# Mutating a minibinder against GsiA

The target was the glutathione import ATP-binding protein GsiA from Pseudomonadota.

Target sequence: MRDLVTRFDIRGGLLNRVKSRVHAVEKVSFDLYAGETLALVGESGCGKSTTGRSLLKLVASQGGTLTFDGQRIDHLSGAALAHLRRDIQFIFQDPYASLDPRLTVGFSIMEPLLVHKAMPRREAEQRVAWLLDKVGLLPEHAQRYPHEFSGGQRQRICIARALALNPKVVIADESVSALDVSIQAQIINLMLDLQREFGIAFLFISHDMAVVERISHRVAVMYLGQIVEMGPRQAVFEQPQHPYTRKLMAAVPVADPAHRRRERALLVDEIPSPIHALGDEPEVAPLMEVAPGHFVARHVISAT

Starting binder: MSISDFTHEMRKLGWEYLDGSDKEEVKKKMEKLYENFVADDSYSDKEKQRAAYAYYYYYYNYLLI

Predicted structure:
Amino acid sequence: MRDLVTRFDIRGGLLNRVKSRVHAVEKVSFDLYAGETLALVGESGCGKSTTGRSLLKLVASQGGTLTFDGQRIDHLSGAALAHLRRDIQFIFQDPYASLDPRLTVGFSIMEPLLVHKAMPRREAEQRVAWLLDKVGLLPEHAQRYPHEFSGGQRQRICIARALALNPKVVIADESVSALDVSIQAQIINLMLDLQREFGIAFLFISHDMAVVERISHRVAVMYLGQIVEMGPRQAVFEQPQHPYTRKLMAAVPVADPAHRRRERALLVDEIPSPIHALGDEPEVAPLMEVAPGHFVARHVISAT
Amino acid sequence: MSISDFTHEMRKLGWEYLDGSDKEEVKKKMEKLYENFVADDSYSDKEKQRAAYAYYYYYYNYLLI
């Protein structure tokens, strides 16, 4: 992805006129590789979910290019878009609401295969049983309904459904945040095992830095619709450079206490809003490579 | 309307789209159902997030293939 821009209009008044604009994503660029987890992190409202939805083409973007397997896909429609959707799948944080409670979980896992006409029904039934085993459930669970499962089991079912089409990329948006800590670890281990077996590329969207440290190979830190720091997990966790990244890392147990620095306080009254008046464009700071593969946005040191 | 009913209706509309009736009319029905749900202040933020997931799942996998 290169220079992604996604904006939303805020309307009001008696004529429902555009009064302001949310700059949810402003010139975000990154690559994602087979067998790799890129974690996209930041506080609520930083633009991380909007980035994920823009990649899926679920929201309109106003700029940027998206390339998949060497082909530009940002303008695809029809049959070409349908091919893309087999290869790029997603899971979100609350699995209960995405499963139709009137269907068996086996049918819900099979349904994408039927919709995409990917295989005959008998073959699809066999793939459902195989997928249930891969996510640590039993083939006979296919005959049960969503309410008969725990939150962790429902998340395993949604993972199975996302894998049904054998995707190359899975976008996981806060996919473990609603789960107990012990169940989070189980789902993280499952996702890593599946990635290792199938070469899946994950875009993992989370605000929980402890989870991110366990699952990611690379980390991209978002602030107010922009990436402010990106690099290998170890570099971002052990040598954070951007003030915002250092603040986020202060809430995580230090992997190397000898390198922990006191966070400089960010002045709270200096946190800019992503909401801008029409014609008022946000400043976009370019990323600078400070070490091999480690990039940091030029930043105003306002805590001085 | 409950979030379970919303999810069920979104799935039904997804299949109606695939069955080849007036595809644009069905697409508008799905979009309007979602817009009405999220505009209704009687639903919690959590319920609106759950509705978003269901809507985007069926929109993504059903409407554009």

All structures and binding effects here are computed estimates that await experimental testing.

## Design 1: H8K and Y57L

Bottom line on H8K with Y57L: far poorer predicted binding than the starting binder, which remained the reference. Binder His8 had hydrogen-bonded to target Asp100 and Arg102, while binder Tyr57 had rested against target Phe90 and hydrogen-bonded to Arg161. The variant could not be placed reliably, so its contacts were unknown. Lysine may have repelled Arg102, and leucine lacks tyrosine's ring and hydroxyl.

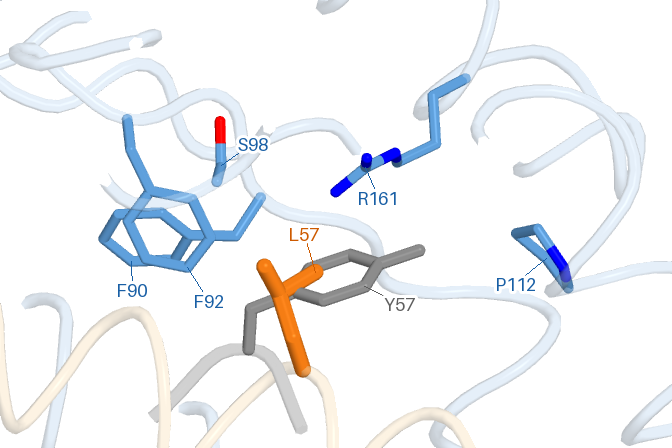
Y57L near target Phe90 and Arg161, with the old side chain gray, the new one orange and target residues blue. These views use one predicted model apiece and draw its polar contacts as dashes; the description keeps to bonds found in a majority of the models.

## Design 2: Y53E and Y56L

One would expect the Y53E/Y56L variant to bind more tightly than the reference. Binder Tyr53 had lain against target Phe90, Ile91, Phe92 and Ser98. Glutamate kept the Phe92 contact and hydrogen-bonded to the target backbone at Gln93 and Asp94, a natural role for a carboxylate. Binder Leu56 touched target Arg53, Leu58 and Phe92 as tyrosine had, suggesting that a ring was unnecessary there. Both mutations entered the reference.

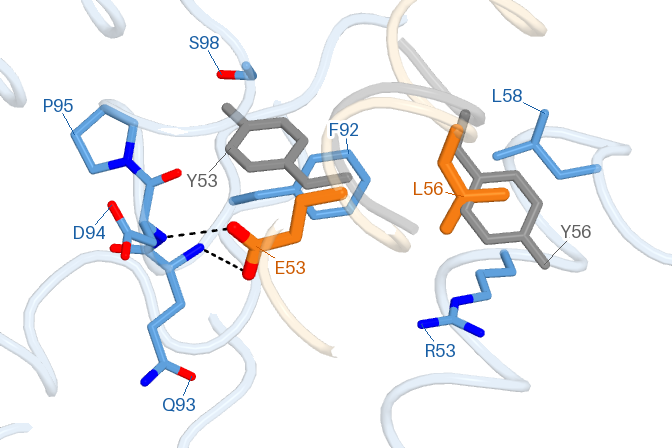
Y53E and Y56L beside target Arg53, Leu58, Phe92, Gln93 and Asp94.

## Design 3: L18V and K28A

In silico, L18V with K28A left affinity about the same. Binder Leu18 had leaned on target Val115, which the shorter valine only grazed, and binder position 28 made no lasting contact with either side chain. The reference stood.

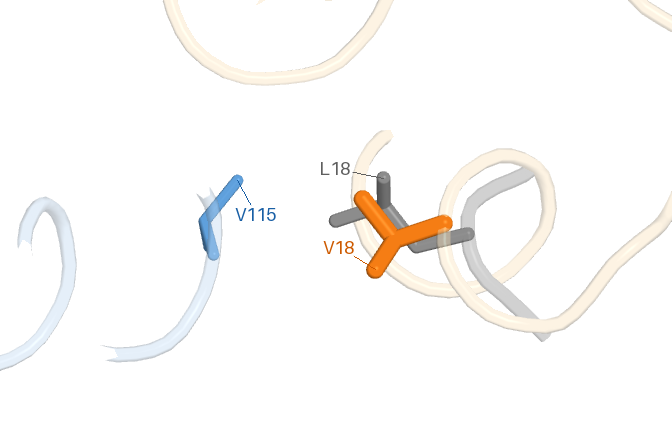
L18V next to target Val115.

## Design 4: A52E and Y59L

The bottom line on A52E with Y59L was improved predicted binding. Binder Ala52 had lacked a stable partner, whereas the longer, negatively charged glutamate formed a salt bridge with target Arg53. Binder Leu59 preserved tyrosine's contact with target Leu58, and binder Gln49 gained a hydrogen bond to target Gln93. The charge pair was a plausible cause, though never tested alone. This design became the reference.

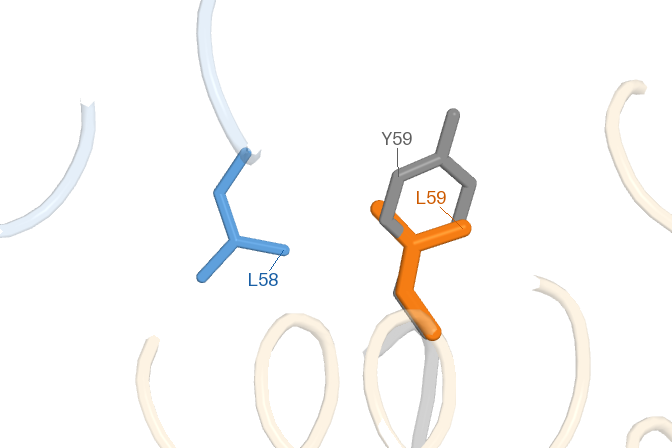
Y59L next to target Leu58.

## Design 5: A54S and Y58E

The A54S/Y58E variant would be expected to bind more weakly than the reference, and was dropped. Binder Ser54 added a hydrogen bond to the backbone of target Ala97, which alanine had only brushed. However, binder Tyr58 had touched target Ser98 and hydrogen-bonded to its backbone, and glutamate did neither. That loss may have outweighed the new bond.

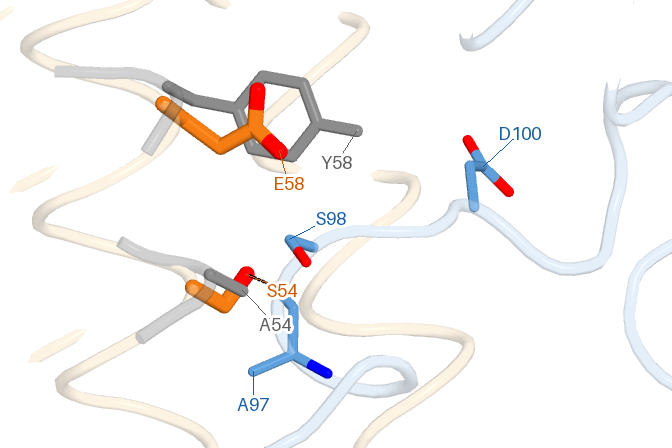
A54S and Y58E near target Ala97, Ser98 and Asp100.

## Design 6: H8R and Y58Q

In silico, H8R with Y58Q lowered affinity, so neither was kept. Binder Arg8 lost histidine's hydrogen bonds to target Asp100 and Arg102 and put a positive charge beside the latter. Binder Gln58 lost tyrosine's hold on target Ser98, and the salt bridge from binder Arg11 to target Glu111 also disappeared. Both repulsion and missing bonds could have contributed.

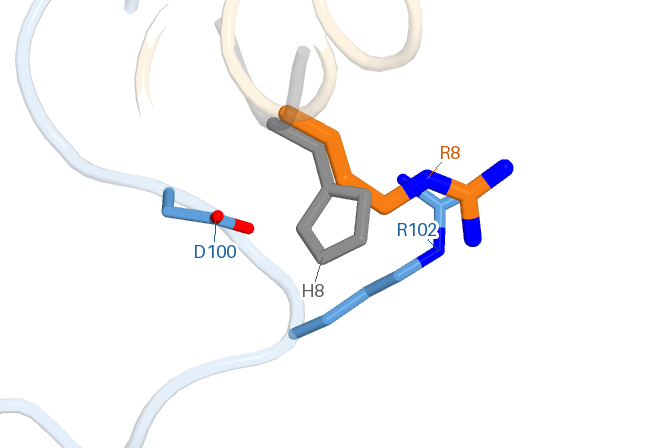
H8R beside target Asp100 and Arg102.

## Design 7: D5W and H8N

Bottom line on D5W with H8N: poorer modelled binding, leaving the reference unchanged. Binder Asp5 had formed a salt bridge with target Arg102, whereas tryptophan found no steady partner. Binder Asn8 kept histidine's hydrogen bonds to target Asp100 and Arg102 but no longer packed against Asp100. Those bonds apparently could not make up for the lost charge pair or looser fit.

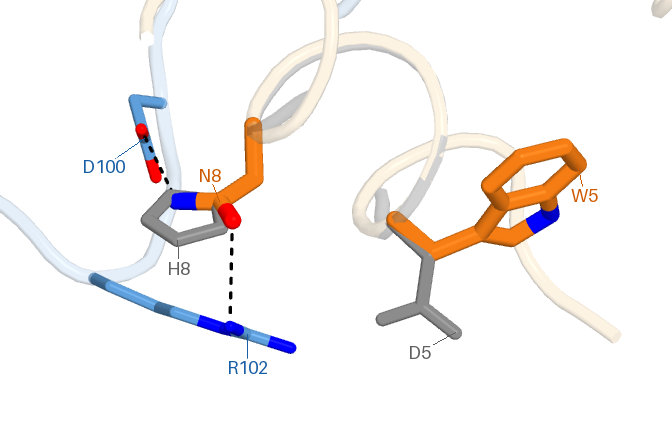
D5W and H8N beside target Asp100 and Arg102.

## Design 8: I3V and E53Q

One would expect the I3V/E53Q variant to bind about as tightly as the reference, which was retained. Binder position 3 made no stable contact before or after. Binder Gln53 kept glutamate's contact with target Phe92 and its bond to the Asp94 backbone, while trading target Gln93 for Ala97. A negative charge therefore seemed dispensable here.

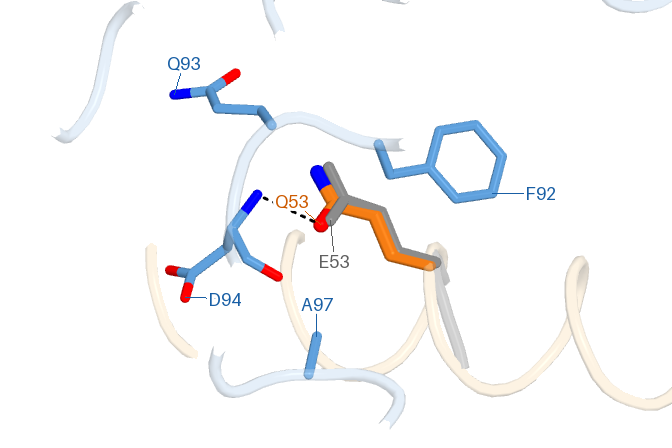
E53Q among target Phe92, Gln93, Asp94 and Ala97.

## Design 9: L56M and Y60M

In silico, L56M with Y60M lowered affinity sharply, and the pair was discarded. Binder Met56 lost leucine's contact with target Leu58. Binder Met60 still lay against target Leu56, Leu58, Arg85 and Phe90, but lacked the hydroxyl for tyrosine's hydrogen bond to the backbone of target Ile88. Flexible hydrophobic chains seemed poor substitutes, although the two effects were not separated.

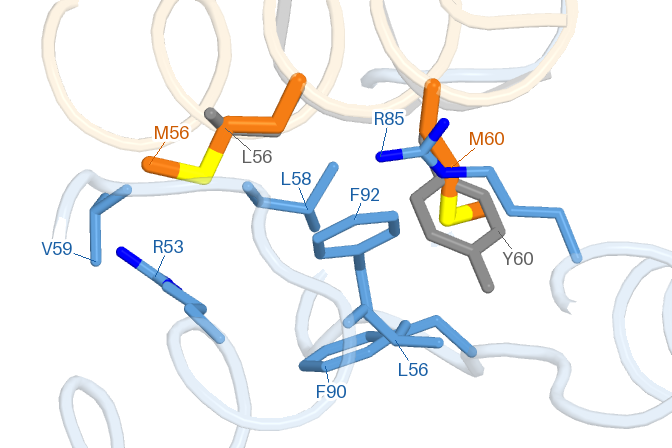
L56M and Y60M among target Leu56, Leu58, Arg85, Phe90 and Phe92.

## Design 10: S4G, W15L and R50Q

For S4G, W15L and R50Q together, the bottom line was improved predicted binding. Binder Gln50 replaced arginine's salt bridge to target Asp94 with a hydrogen bond and still touched target Ala97. Binder Gly4 largely withdrew from target Pro101, and binder Leu15 gave up tryptophan's hydrogen bond to target Glu111 and its contact with Val115. The backbone of binder Asn61 gained a hydrogen bond to target His116, but the contacts did not readily explain the gain. All three mutations joined the reference.

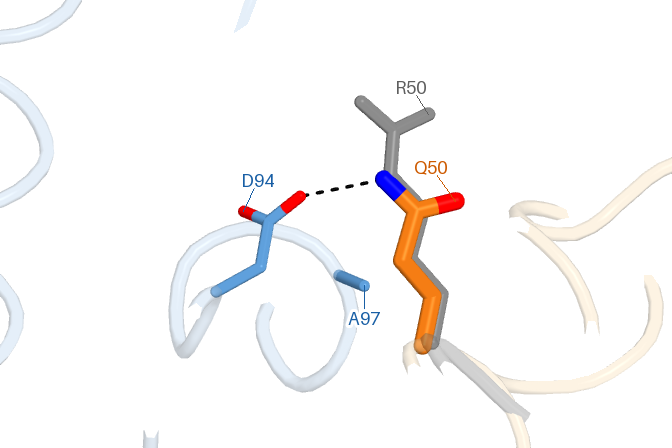
R50Q beside target Asp94 and Ala97.

## Design 11: E31K and Y60K

One would expect the E31K/Y60K variant to bind far more weakly than the reference, and it was set aside. No dependable model of the complex emerged. Binder Glu31 had made no lasting contact, whereas binder Tyr60 had nestled among target Leu56, Leu58, Arg85, Ile88 and Phe90. A positive lysine probably suited that largely hydrophobic, arginine-flanked site poorly.

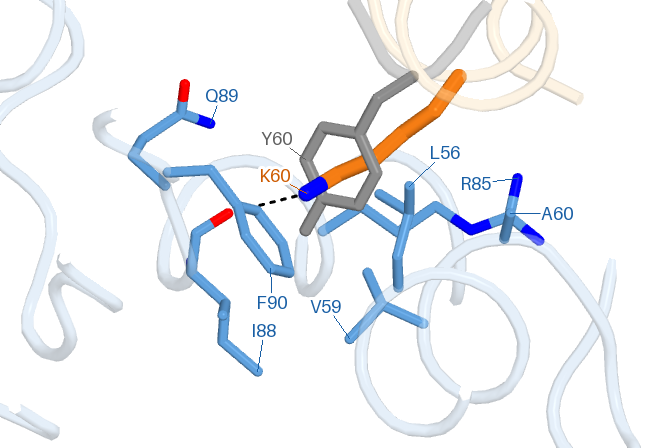
Y60K near target Leu56, Arg85, Ile88 and Phe90.

## Design 12: S2T, E31K and V38I

In silico, S2T, E31K and V38I did not appreciably alter affinity, and the reference stayed. None of these binder positions engaged the target steadily before or after. Because E31K was tolerated here, Y60K was the likelier cause of the loss in design 11.

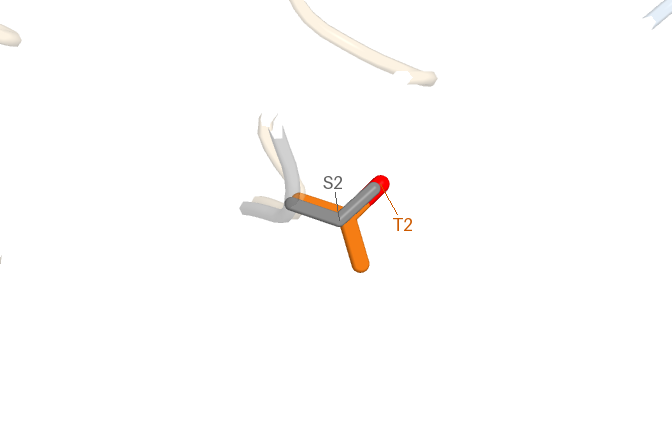
S2T, with no target residue near enough to be drawn.

## Design 13: G4I and Q49R

Bottom line on G4I with Q49R: poorer computed binding, so neither was carried forward. Binder Ile4 pressed against target Pro101, which glycine had hardly reached, and binder Arg49 met target Gln93, where glutamine no longer held a steady contact. Meanwhile, binder His8 lost its packing against target Asp100. The added bulk may have disturbed the existing fit.

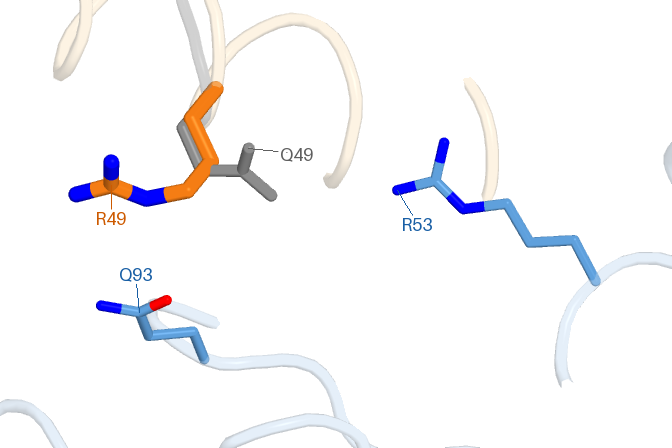
Q49R near target Arg53 and Gln93.

## Design 14: I3V, K12M and Y60K

The I3V/K12M/Y60K variant would be expected to bind far more weakly than the reference, and was not adopted. Binder position 3 only skimmed the target, and position 12 stayed unengaged. Binder Lys60 left tyrosine's hydrophobic site and hydrogen-bonded to the target backbone at Ala60 instead of Ile88, while binder Leu56 lost contact with target Leu58 and Phe92. This again suggested that lysine could not replace Tyr60.

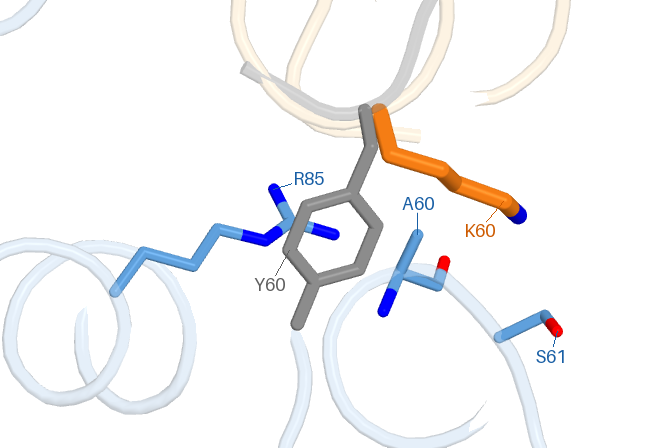
Y60K near target Ala60, Ser61 and Arg85, with the old binder laid onto the new pose.

## The final binder

Design 10 was the best overall, with far better predicted binding than the start. It carried S4G, W15L, R50Q, A52E, Y53E, Y56L and Y59L.

Final sequence: MSIGDFTHEMRKLGLEYLDGSDKEEVKKKMEKLYENFVADDSYSDKEKQQAEEAYLYYLYNYLLI

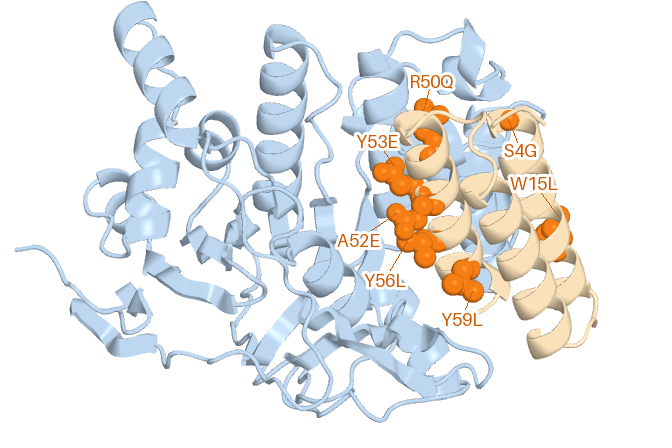
The final complex, with the target pale blue, the binder pale orange and side chains that differ from the start as orange spheres.

## What GsiA wants from a binder

On the binder's third helix, the predictions favored Tyr60, which combined hydrophobic packing with a bond to the target backbone, along with Tyr57, Tyr58 and leucines at 56 and 59. Around these, they favored an acidic residue at 52 facing target Arg53, glutamate or glutamine at 53 bonding to the target backbone, and glutamine at 50 beside target Asp94. On the first helix, they favored Asp5 and His8 facing the target's Asp100 and Arg102 patch.

The predictions argued against positive charge at binder positions 8 and 60, against replacing Tyr57, Tyr58 or Tyr60, and against enlarging positions 4 and 49 together. Because mutations always came in groups, each single-position preference remains an inference.